Side-chain changes in a minibinder against a Capnocytophaga PIN domain protein

The starting design was a helical minibinder of 83 residues, set against a largely helical surface of a PIN domain protein from Capnocytophaga. All structures and binding effects described here were computed, and none was measured experimentally.

Target sequence: MVICDSNIISAYLQKDEVIVENILYHIGIDKVAITPIIFIELYRWLSLYKGIDKNQRLKYKKFINSLNILYLNEDISRLAMDVVIQHDSLEPADILIGTTGVYYDVPIYTRNLKHFKLIKGISLFQEQ

Starting binder: SEELFDVTQREVMLMDEPAYLARAEEMERVLEAVDPSTPEGKAAAERLQRGYNAYRAFWYGFAAYFGDGANLEKRRAFLRAHQ

A model of the two together, with the target as the first chain:
Amino acid sequence: MVICDSNIISAYLQKDEVIVENILYHIGIDKVAITPIIFIELYRWLSLYKGIDKNQRLKYKKFINSLNILYLNEDISRLAMDVVIQHDSLEPADILIGTTGVYYDVPIYTRNLKHFKLIKGISLFQEQ
Amino acid sequence: SEELFDVTQREVMLMDEPAYLARAEEMERVLEAVDPSTPEGKAAAERLQRGYNAYRAFWYGFAAYFGDGANLEKRRAFLRAHQ
Repeated sequence: MVICDSNIISAYLQKDEVIVENILYHIGIDKVAITPIIFIELYRWLSLYKGIDKNQRLKYKKFINSLNILYLNEDISRLAMDVVIQHDSLEPADILIGTTGVYYDVPIYTRNLKHFKLIKGISLFQEQ
Repeated sequence: SEELFDVTQREVMLMDEPAYLARAEEMERVLEAVDPSTPEGKAAAERLQRGYNAYRAFWYGFAAYFGDGANLEKRRAFLRAHQ
């Protein structure tokens, strides 16, 4: 599995050639995962995105709802607290996403690499 | 029965909507029939649920990117280019 952040998923839906090829060919759609925070970010993005009609919006919603969700738990919360103490510049959302990836031993697909590199044990998916 | 749930990305990319819906309905009927009250039944239900979830993710991911089944030639071209 690979955790894809909201910008990666929204870029897939907007037909970014590089991201589409990586998801379809190098990851597999069935291996795409998100976290609850990423799910909320995608739903908010979808509600505000004006470039699509009603039918397209429904297809995007069904796709987002079909993705694997890696849920938070007590162990992830403890990992996140350790990261907060060590890296006070990191946003809570990025900490929770990153520590979810560490806990499940799952790489993160993101274009915001600098923030995630600070999290001990992080694995980052290498875009082809 | 488990073969029904053992789908590949390539297989689903080449489906039209009637074929997708028919197989999805059969999967749903099989999942409803599984008794999860035993450890073995629960494990079987989880395996089949994962297969059904993958099937839906393939279909809706392709529908979002390629459009519905009317774009079958575009899907075939994509598969040939990315073998």

The binder's third helix supplied most of the interface. Its F58, F62 and F66 covered a patch formed by target L24, I29 and D30, while its Y60, A64 and Y65 met neighbouring parts of the site. From helix 4, binder F78 reached target L24 and binder H82 met target E21 and Y25. Binder Q9, in helix 1, and D68, in a loop, added polar contacts.

Trial 1 made the mutation F58I in binder helix 3, where the phenylalanine lay against target I29 and D30. Predicted affinity increased. Isoleucine kept both contacts, and binder A54 now touched target D30, suggesting that the smaller, branched side chain let the helix settle more closely. F58I was carried forward.

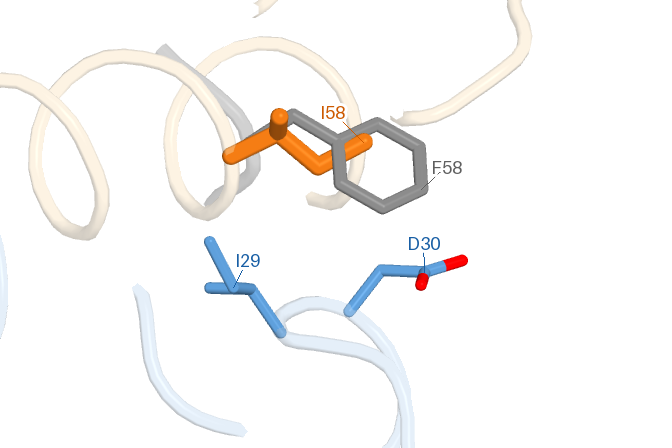
F58I beside target I29 and D30, with the old side chain in gray, the new one in orange and target residues in blue. Each close-up shows one of several predicted models, with close polar atoms joined by dashes; the discussion ignores those that don't recur across predictions.

Trial 2 combined N53T+A63S in helix 3. Binder N53 only grazed target S66, as binder A63 did target Q56. Predicted affinity decreased sharply, and the binder could not be placed reliably. Such faint contacts did not explain the loss, and neither mutation could be singled out.

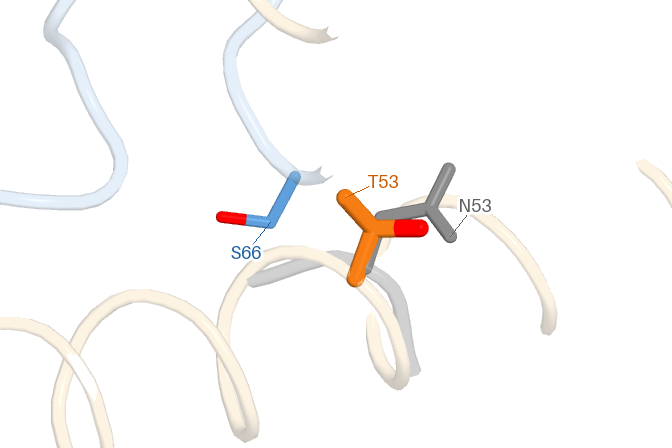
N53T near target S66, with the variant overlaid on the earlier pose.

In trial 3, A64I+F78W changed a helix 3 alanine that touched target Y60 and a helix 4 phenylalanine that rested on target L24 and Y25. The pair increased predicted affinity and was kept. Binder I64 reached target L13, K59, Y60 and F63, while W78 retained the old ring's partners. Elsewhere, binder A57 gained a backbone hydrogen bond to target S66 and binder Y65 met target L24, although Y65 lost its backbone bond to target K15 and binder A54 left target D30. Isoleucine probably filled a largely nonpolar space, but the larger ring may also have contributed.

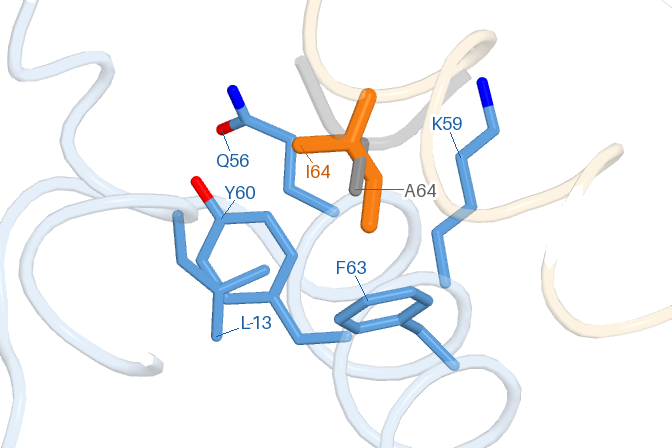
A64I among target L13, Q56, K59, Y60 and F63.

Trial 4 introduced Q9A in helix 1, replacing a glutamine that hydrogen-bonded to the backbone of target L24 and I29. Predicted affinity decreased relative to the best design so far. Alanine made no lasting contact, presumably because it lacks both the reach and the amide group needed for those bonds.

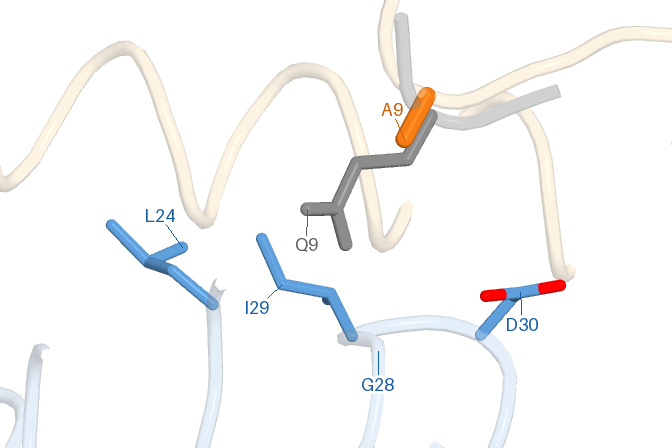
Q9A with target L24, G28, I29 and D30.

Trial 5, N53R+W78M, replaced the asparagine that brushed target S66 and the tryptophan lying on target L24 and Y25. A large decrease in predicted affinity followed, with no dependable binding geometry. A flexible methionine may have been a poor substitute for a broad ring, but its effect could not be separated from the arginine's.

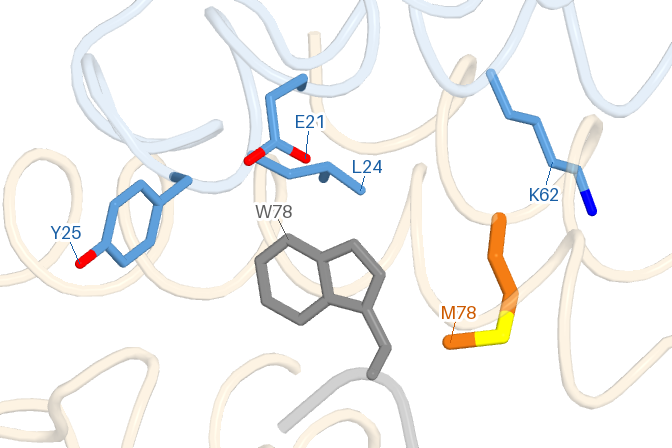
W78M superimposed on the earlier pose, with target E21, L24, Y25 and K62.

Trial 6 paired I64K+W78V, altering the binder residues that contacted target L13, K59, Y60 and F63 at one site and target L24 and Y25 at the other. Predicted affinity decreased greatly, and the binder's placement was uncertain. Lysine would bring a positive charge near target K59 and its nonpolar neighbours, while valine would cover less surface than tryptophan. Either could have hurt.

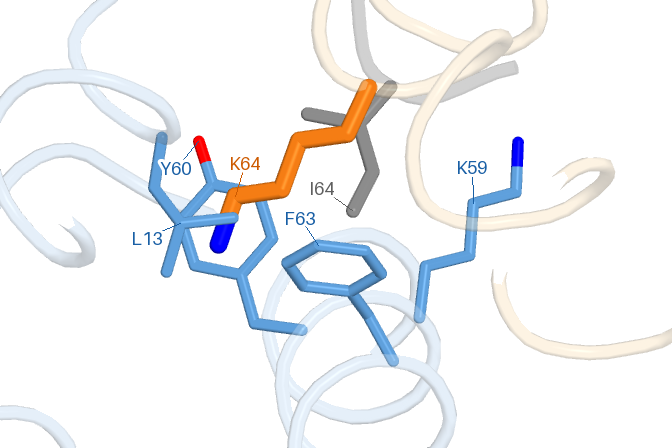
I64K overlaid on the earlier pose, with target L13, K59, Y60 and F63.

Trial 7 made R76L in helix 4, where the arginine had no persistent contact with the target. Predicted affinity increased, and this variant became the best design so far. Leucine made no steady contact either, yet binder R50 and N53 gained hydrogen bonds to N68 in a target loop, the R50 bond involving backbone. The benefit was probably indirect, perhaps through the packing of the binder's own helices, but the contacts did not establish a cause.

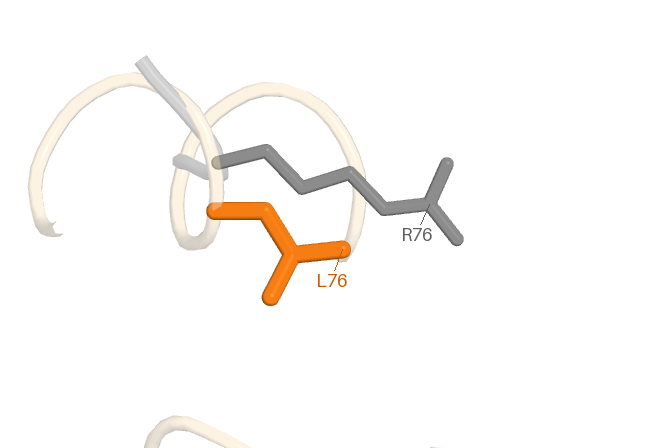
R76L, with no target residue near enough to be drawn.

Trial 8 tested W78V alone, at the ring covering target L24 and Y25. The decrease in predicted affinity was large. Valine scarcely reached target Y25, the binder shifted, and its R50 and N53 lost their bonds to target N68. This position appeared to need a broad aromatic side chain, which phenylalanine and tryptophan provide and methionine and valine do not. Because W78V was so damaging alone, trial 6 said little about I64K.

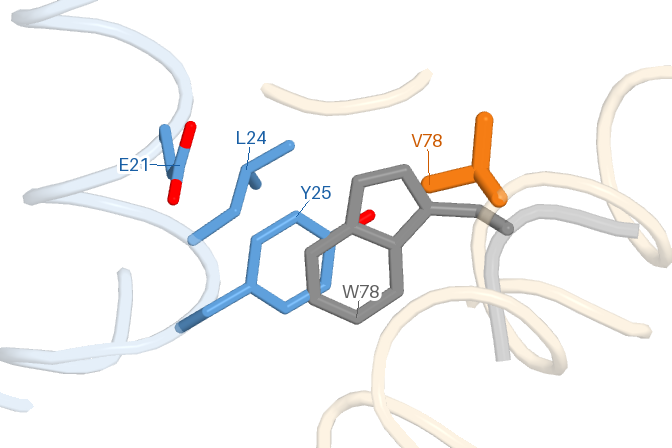
W78V beside target E21, L24 and Y25.

In trial 9, N53D replaced the amide that now lay against target N68 and hydrogen-bonded to it. Predicted affinity decreased steeply. The binder moved, leaving the aspartate just brushing target S66, and binder R50 and A54 lost contact with target N68 and D30, respectively. Aspartate matches asparagine in size, but its charged side chain cannot donate a hydrogen bond. Together with the threonine and arginine variants, this suggested a preference for a short, neutral amide.

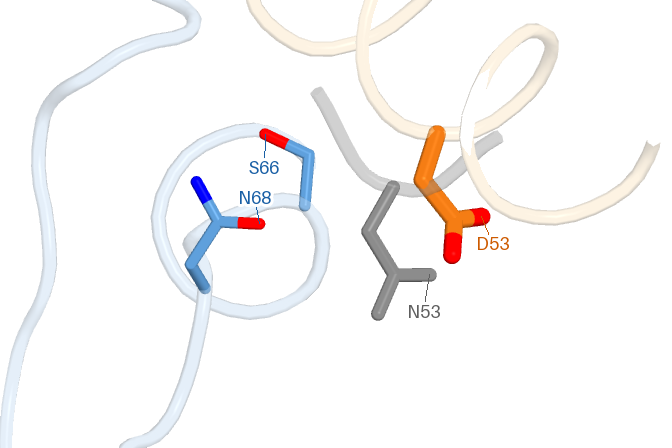
N53D with target S66 and N68.

Trial 10 applied I58L+Y60K to helix 3, where binder I58 touched target I29 and D30 and binder Y60 lay across target K62, F63 and S66. The pair greatly decreased predicted affinity. Leucine kept only target D30, lysine kept target K62 and F63, and binder A57 lost its backbone bond to target S66. Altered branching at 58, or a positive charge replacing a ring beside target K62, could have been responsible.

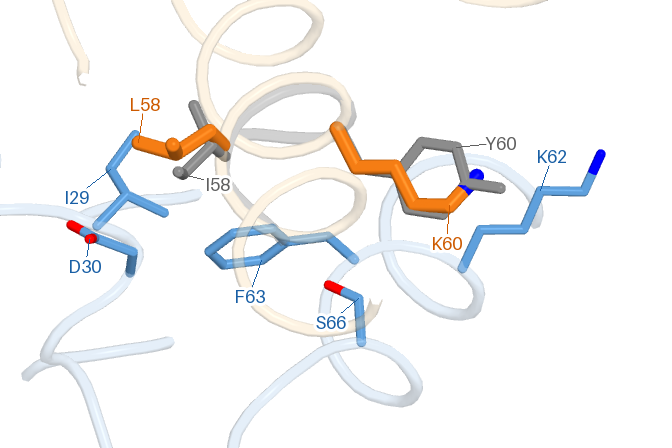
I58L+Y60K with target I29, D30, K62, F63 and S66.

Trial 11, Q9F+N53I, exchanged two binder amides, one bonded to the backbone of target L24 and I29 and the other to target N68. Predicted affinity decreased sharply, and no convincing complex emerged. Neither new side chain can form those hydrogen bonds, a plausible cause, although each mutation's share was unknown.

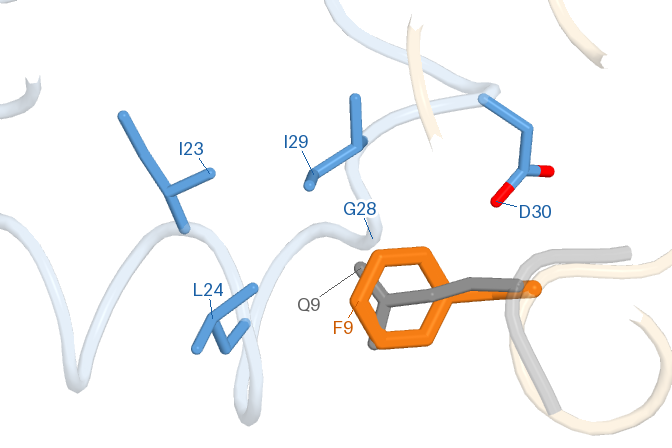
Q9F placed on the earlier pose, with target I23, L24, G28, I29 and D30.

Trial 12 made V7R at a binder loop position in marginal contact with target D30. There was a large decrease in predicted affinity, and the binding arrangement was unresolved. The valine's slight contact did not account for this result.

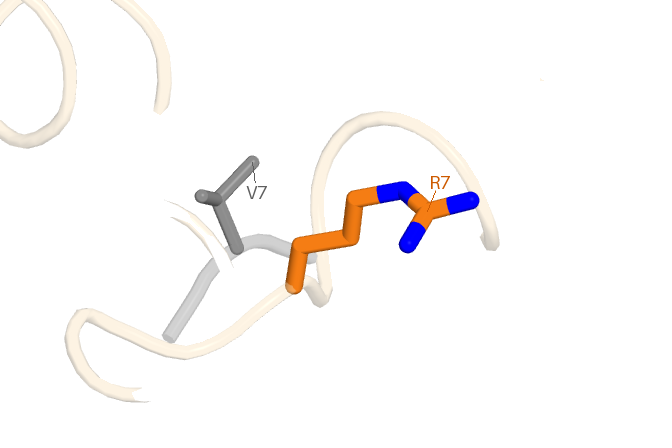
V7R overlaid on the earlier pose, with no target residue close enough to show.

In trial 13, D68E lengthened the binder loop residue that formed a salt bridge with target K59. Predicted affinity was essentially unchanged, and aspartate was retained. Glutamate made no stable target contact, so the salt bridge itself appeared dispensable.

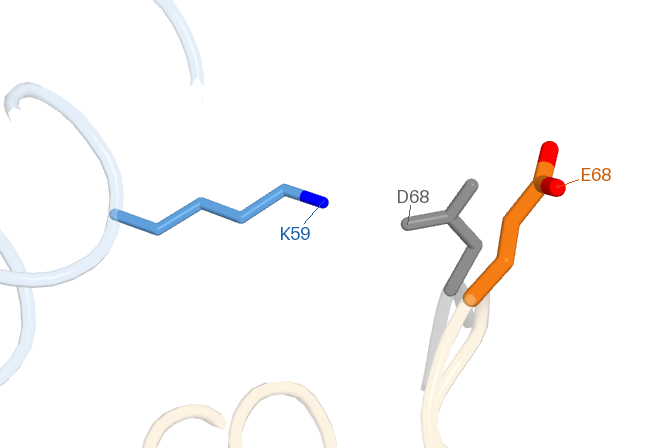
D68E near target K59.

Trial 14 changed the same salt-bridging aspartate with D68L. Predicted affinity decreased greatly, and the binder had no well-defined placement. Since glutamate had lost the bridge without penalty, the likelier explanation was that this loop needed a polar or acidic residue.

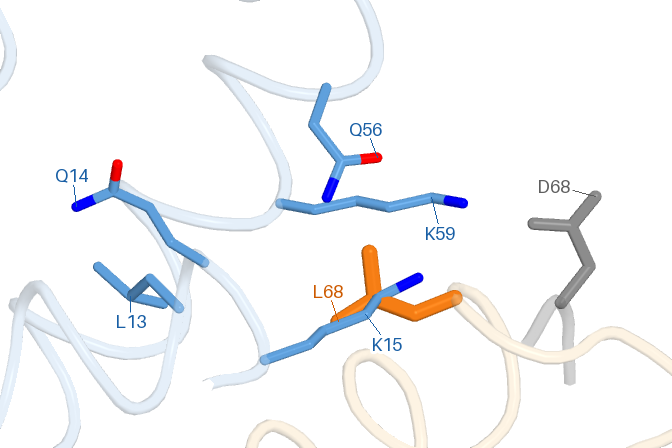
D68L superimposed on the earlier pose, with target L13, Q14, K15, Q56 and K59.

Trial 15 combined A70G+H82R. Binder A70 sat in a loop without a regular target partner, while H82 in helix 4 hydrogen-bonded to target E21 and touched target Y25. Predicted affinity showed a large decrease, even though arginine formed a salt bridge with target E21, kept the contact with target Y25 and added a backbone bond to it. These contacts did not explain the loss. Glycine may have loosened the loop, or the long arginine may have been costly to immobilize.

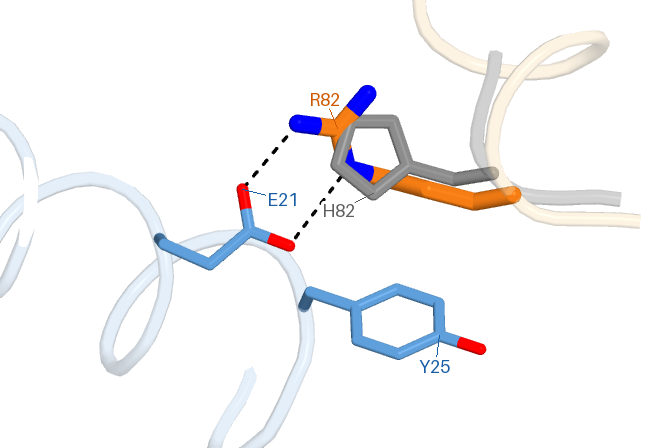
H82R beside target E21 and Y25.

Trial 16 introduced A57F in helix 3, where alanine sat against target S66 and shared a backbone hydrogen bond with it. This sharply decreased predicted affinity and left no trustworthy model of the complex. The helix probably approached the target too closely here to admit a ring.

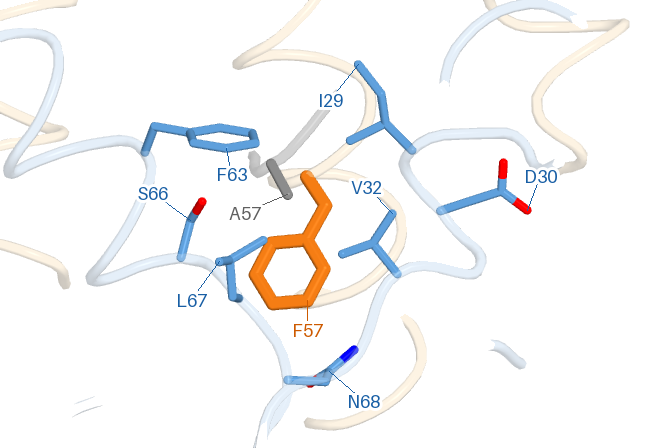
A57F overlaid on the earlier pose, with target I29, D30, V32, F63, S66, L67 and N68.

In trial 17, T8K replaced a binder loop threonine that lightly touched target D30. Predicted affinity decreased by a wide margin. Lysine found no steady partner, and binder R50 and N53 lost their bonds to target N68, suggesting an indirect disturbance. As with V7R, a positive charge near target D30 brought no benefit.

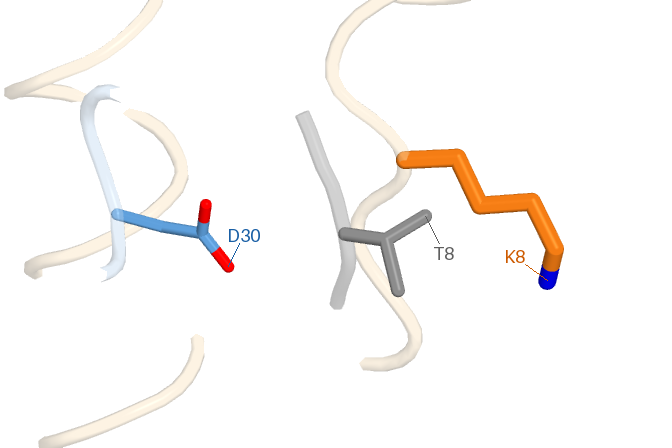
T8K near target D30.

Trial 18, I58M+L72P, changed the isoleucine against target I29 and D30 and a helix 4 leucine with no sustained target contact. Predicted affinity decreased greatly. Methionine held only target I29, proline made no lasting contact, and the binder shifted, losing contacts with target N68. Proline may have distorted the helix, and methionine may have fitted less snugly, but the two effects were not separated.

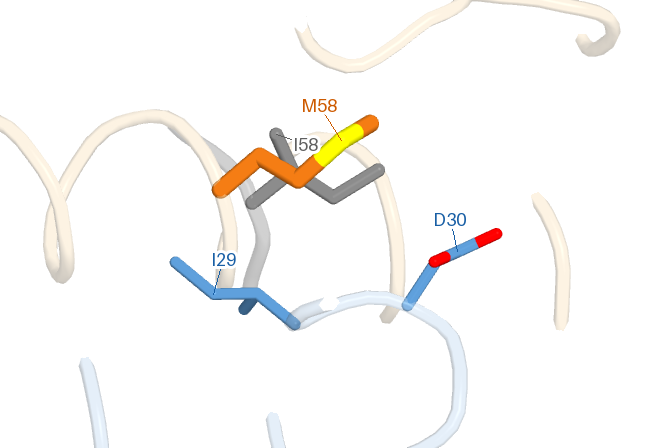
I58M with target I29 and D30.

The best design overall was that of trial 7, carrying F58I+A64I+R76L+F78W. Its predicted affinity was greatly increased over the start, and its interface was modelled with confidence.

Final binder: SEELFDVTQREVMLMDEPAYLARAEEMERVLEAVDPSTPEGKAAAERLQRGYNAYRAIWYGFAIYFGDGANLEKRLAWLRAHQ

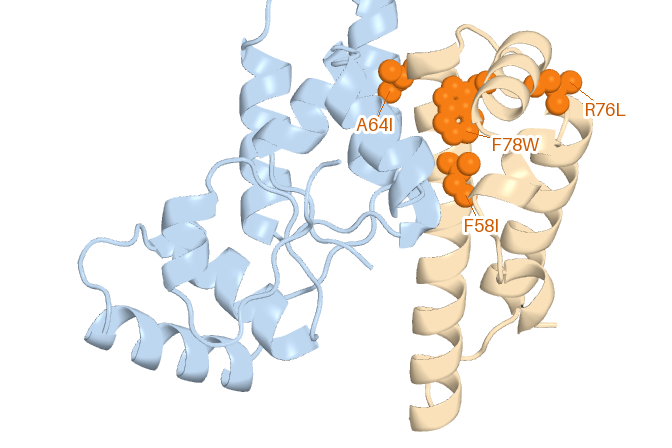
The whole final complex, with the target in pale blue, the binder in pale orange and side chains that differ from the start as orange spheres.

Against this target, the predictions favored a nonpolar contact surface: isoleucine at binder position 58 against target I29 and D30, isoleucine at 64 against target L13, K59, Y60 and F63, and a large aromatic at 78 over target L24 and Y25. The gain from the last two was seen only as a pair. Binder Y60, F62, Y65, F66 and H82 completed the surface, although none was varied alone. Around it, the predictions favored neutral amides, with binder Q9 reaching the target backbone and binder N53 meeting target N68. They also favored a small residue at binder position 57, an acidic one at 68 and, away from direct contact, leucine over arginine at 76.

The changes to avoid, by these predictions, were shrinking binder position 78, crowding 57, removing either amide, making 68 hydrophobic and placing a positive charge at 7 or 8.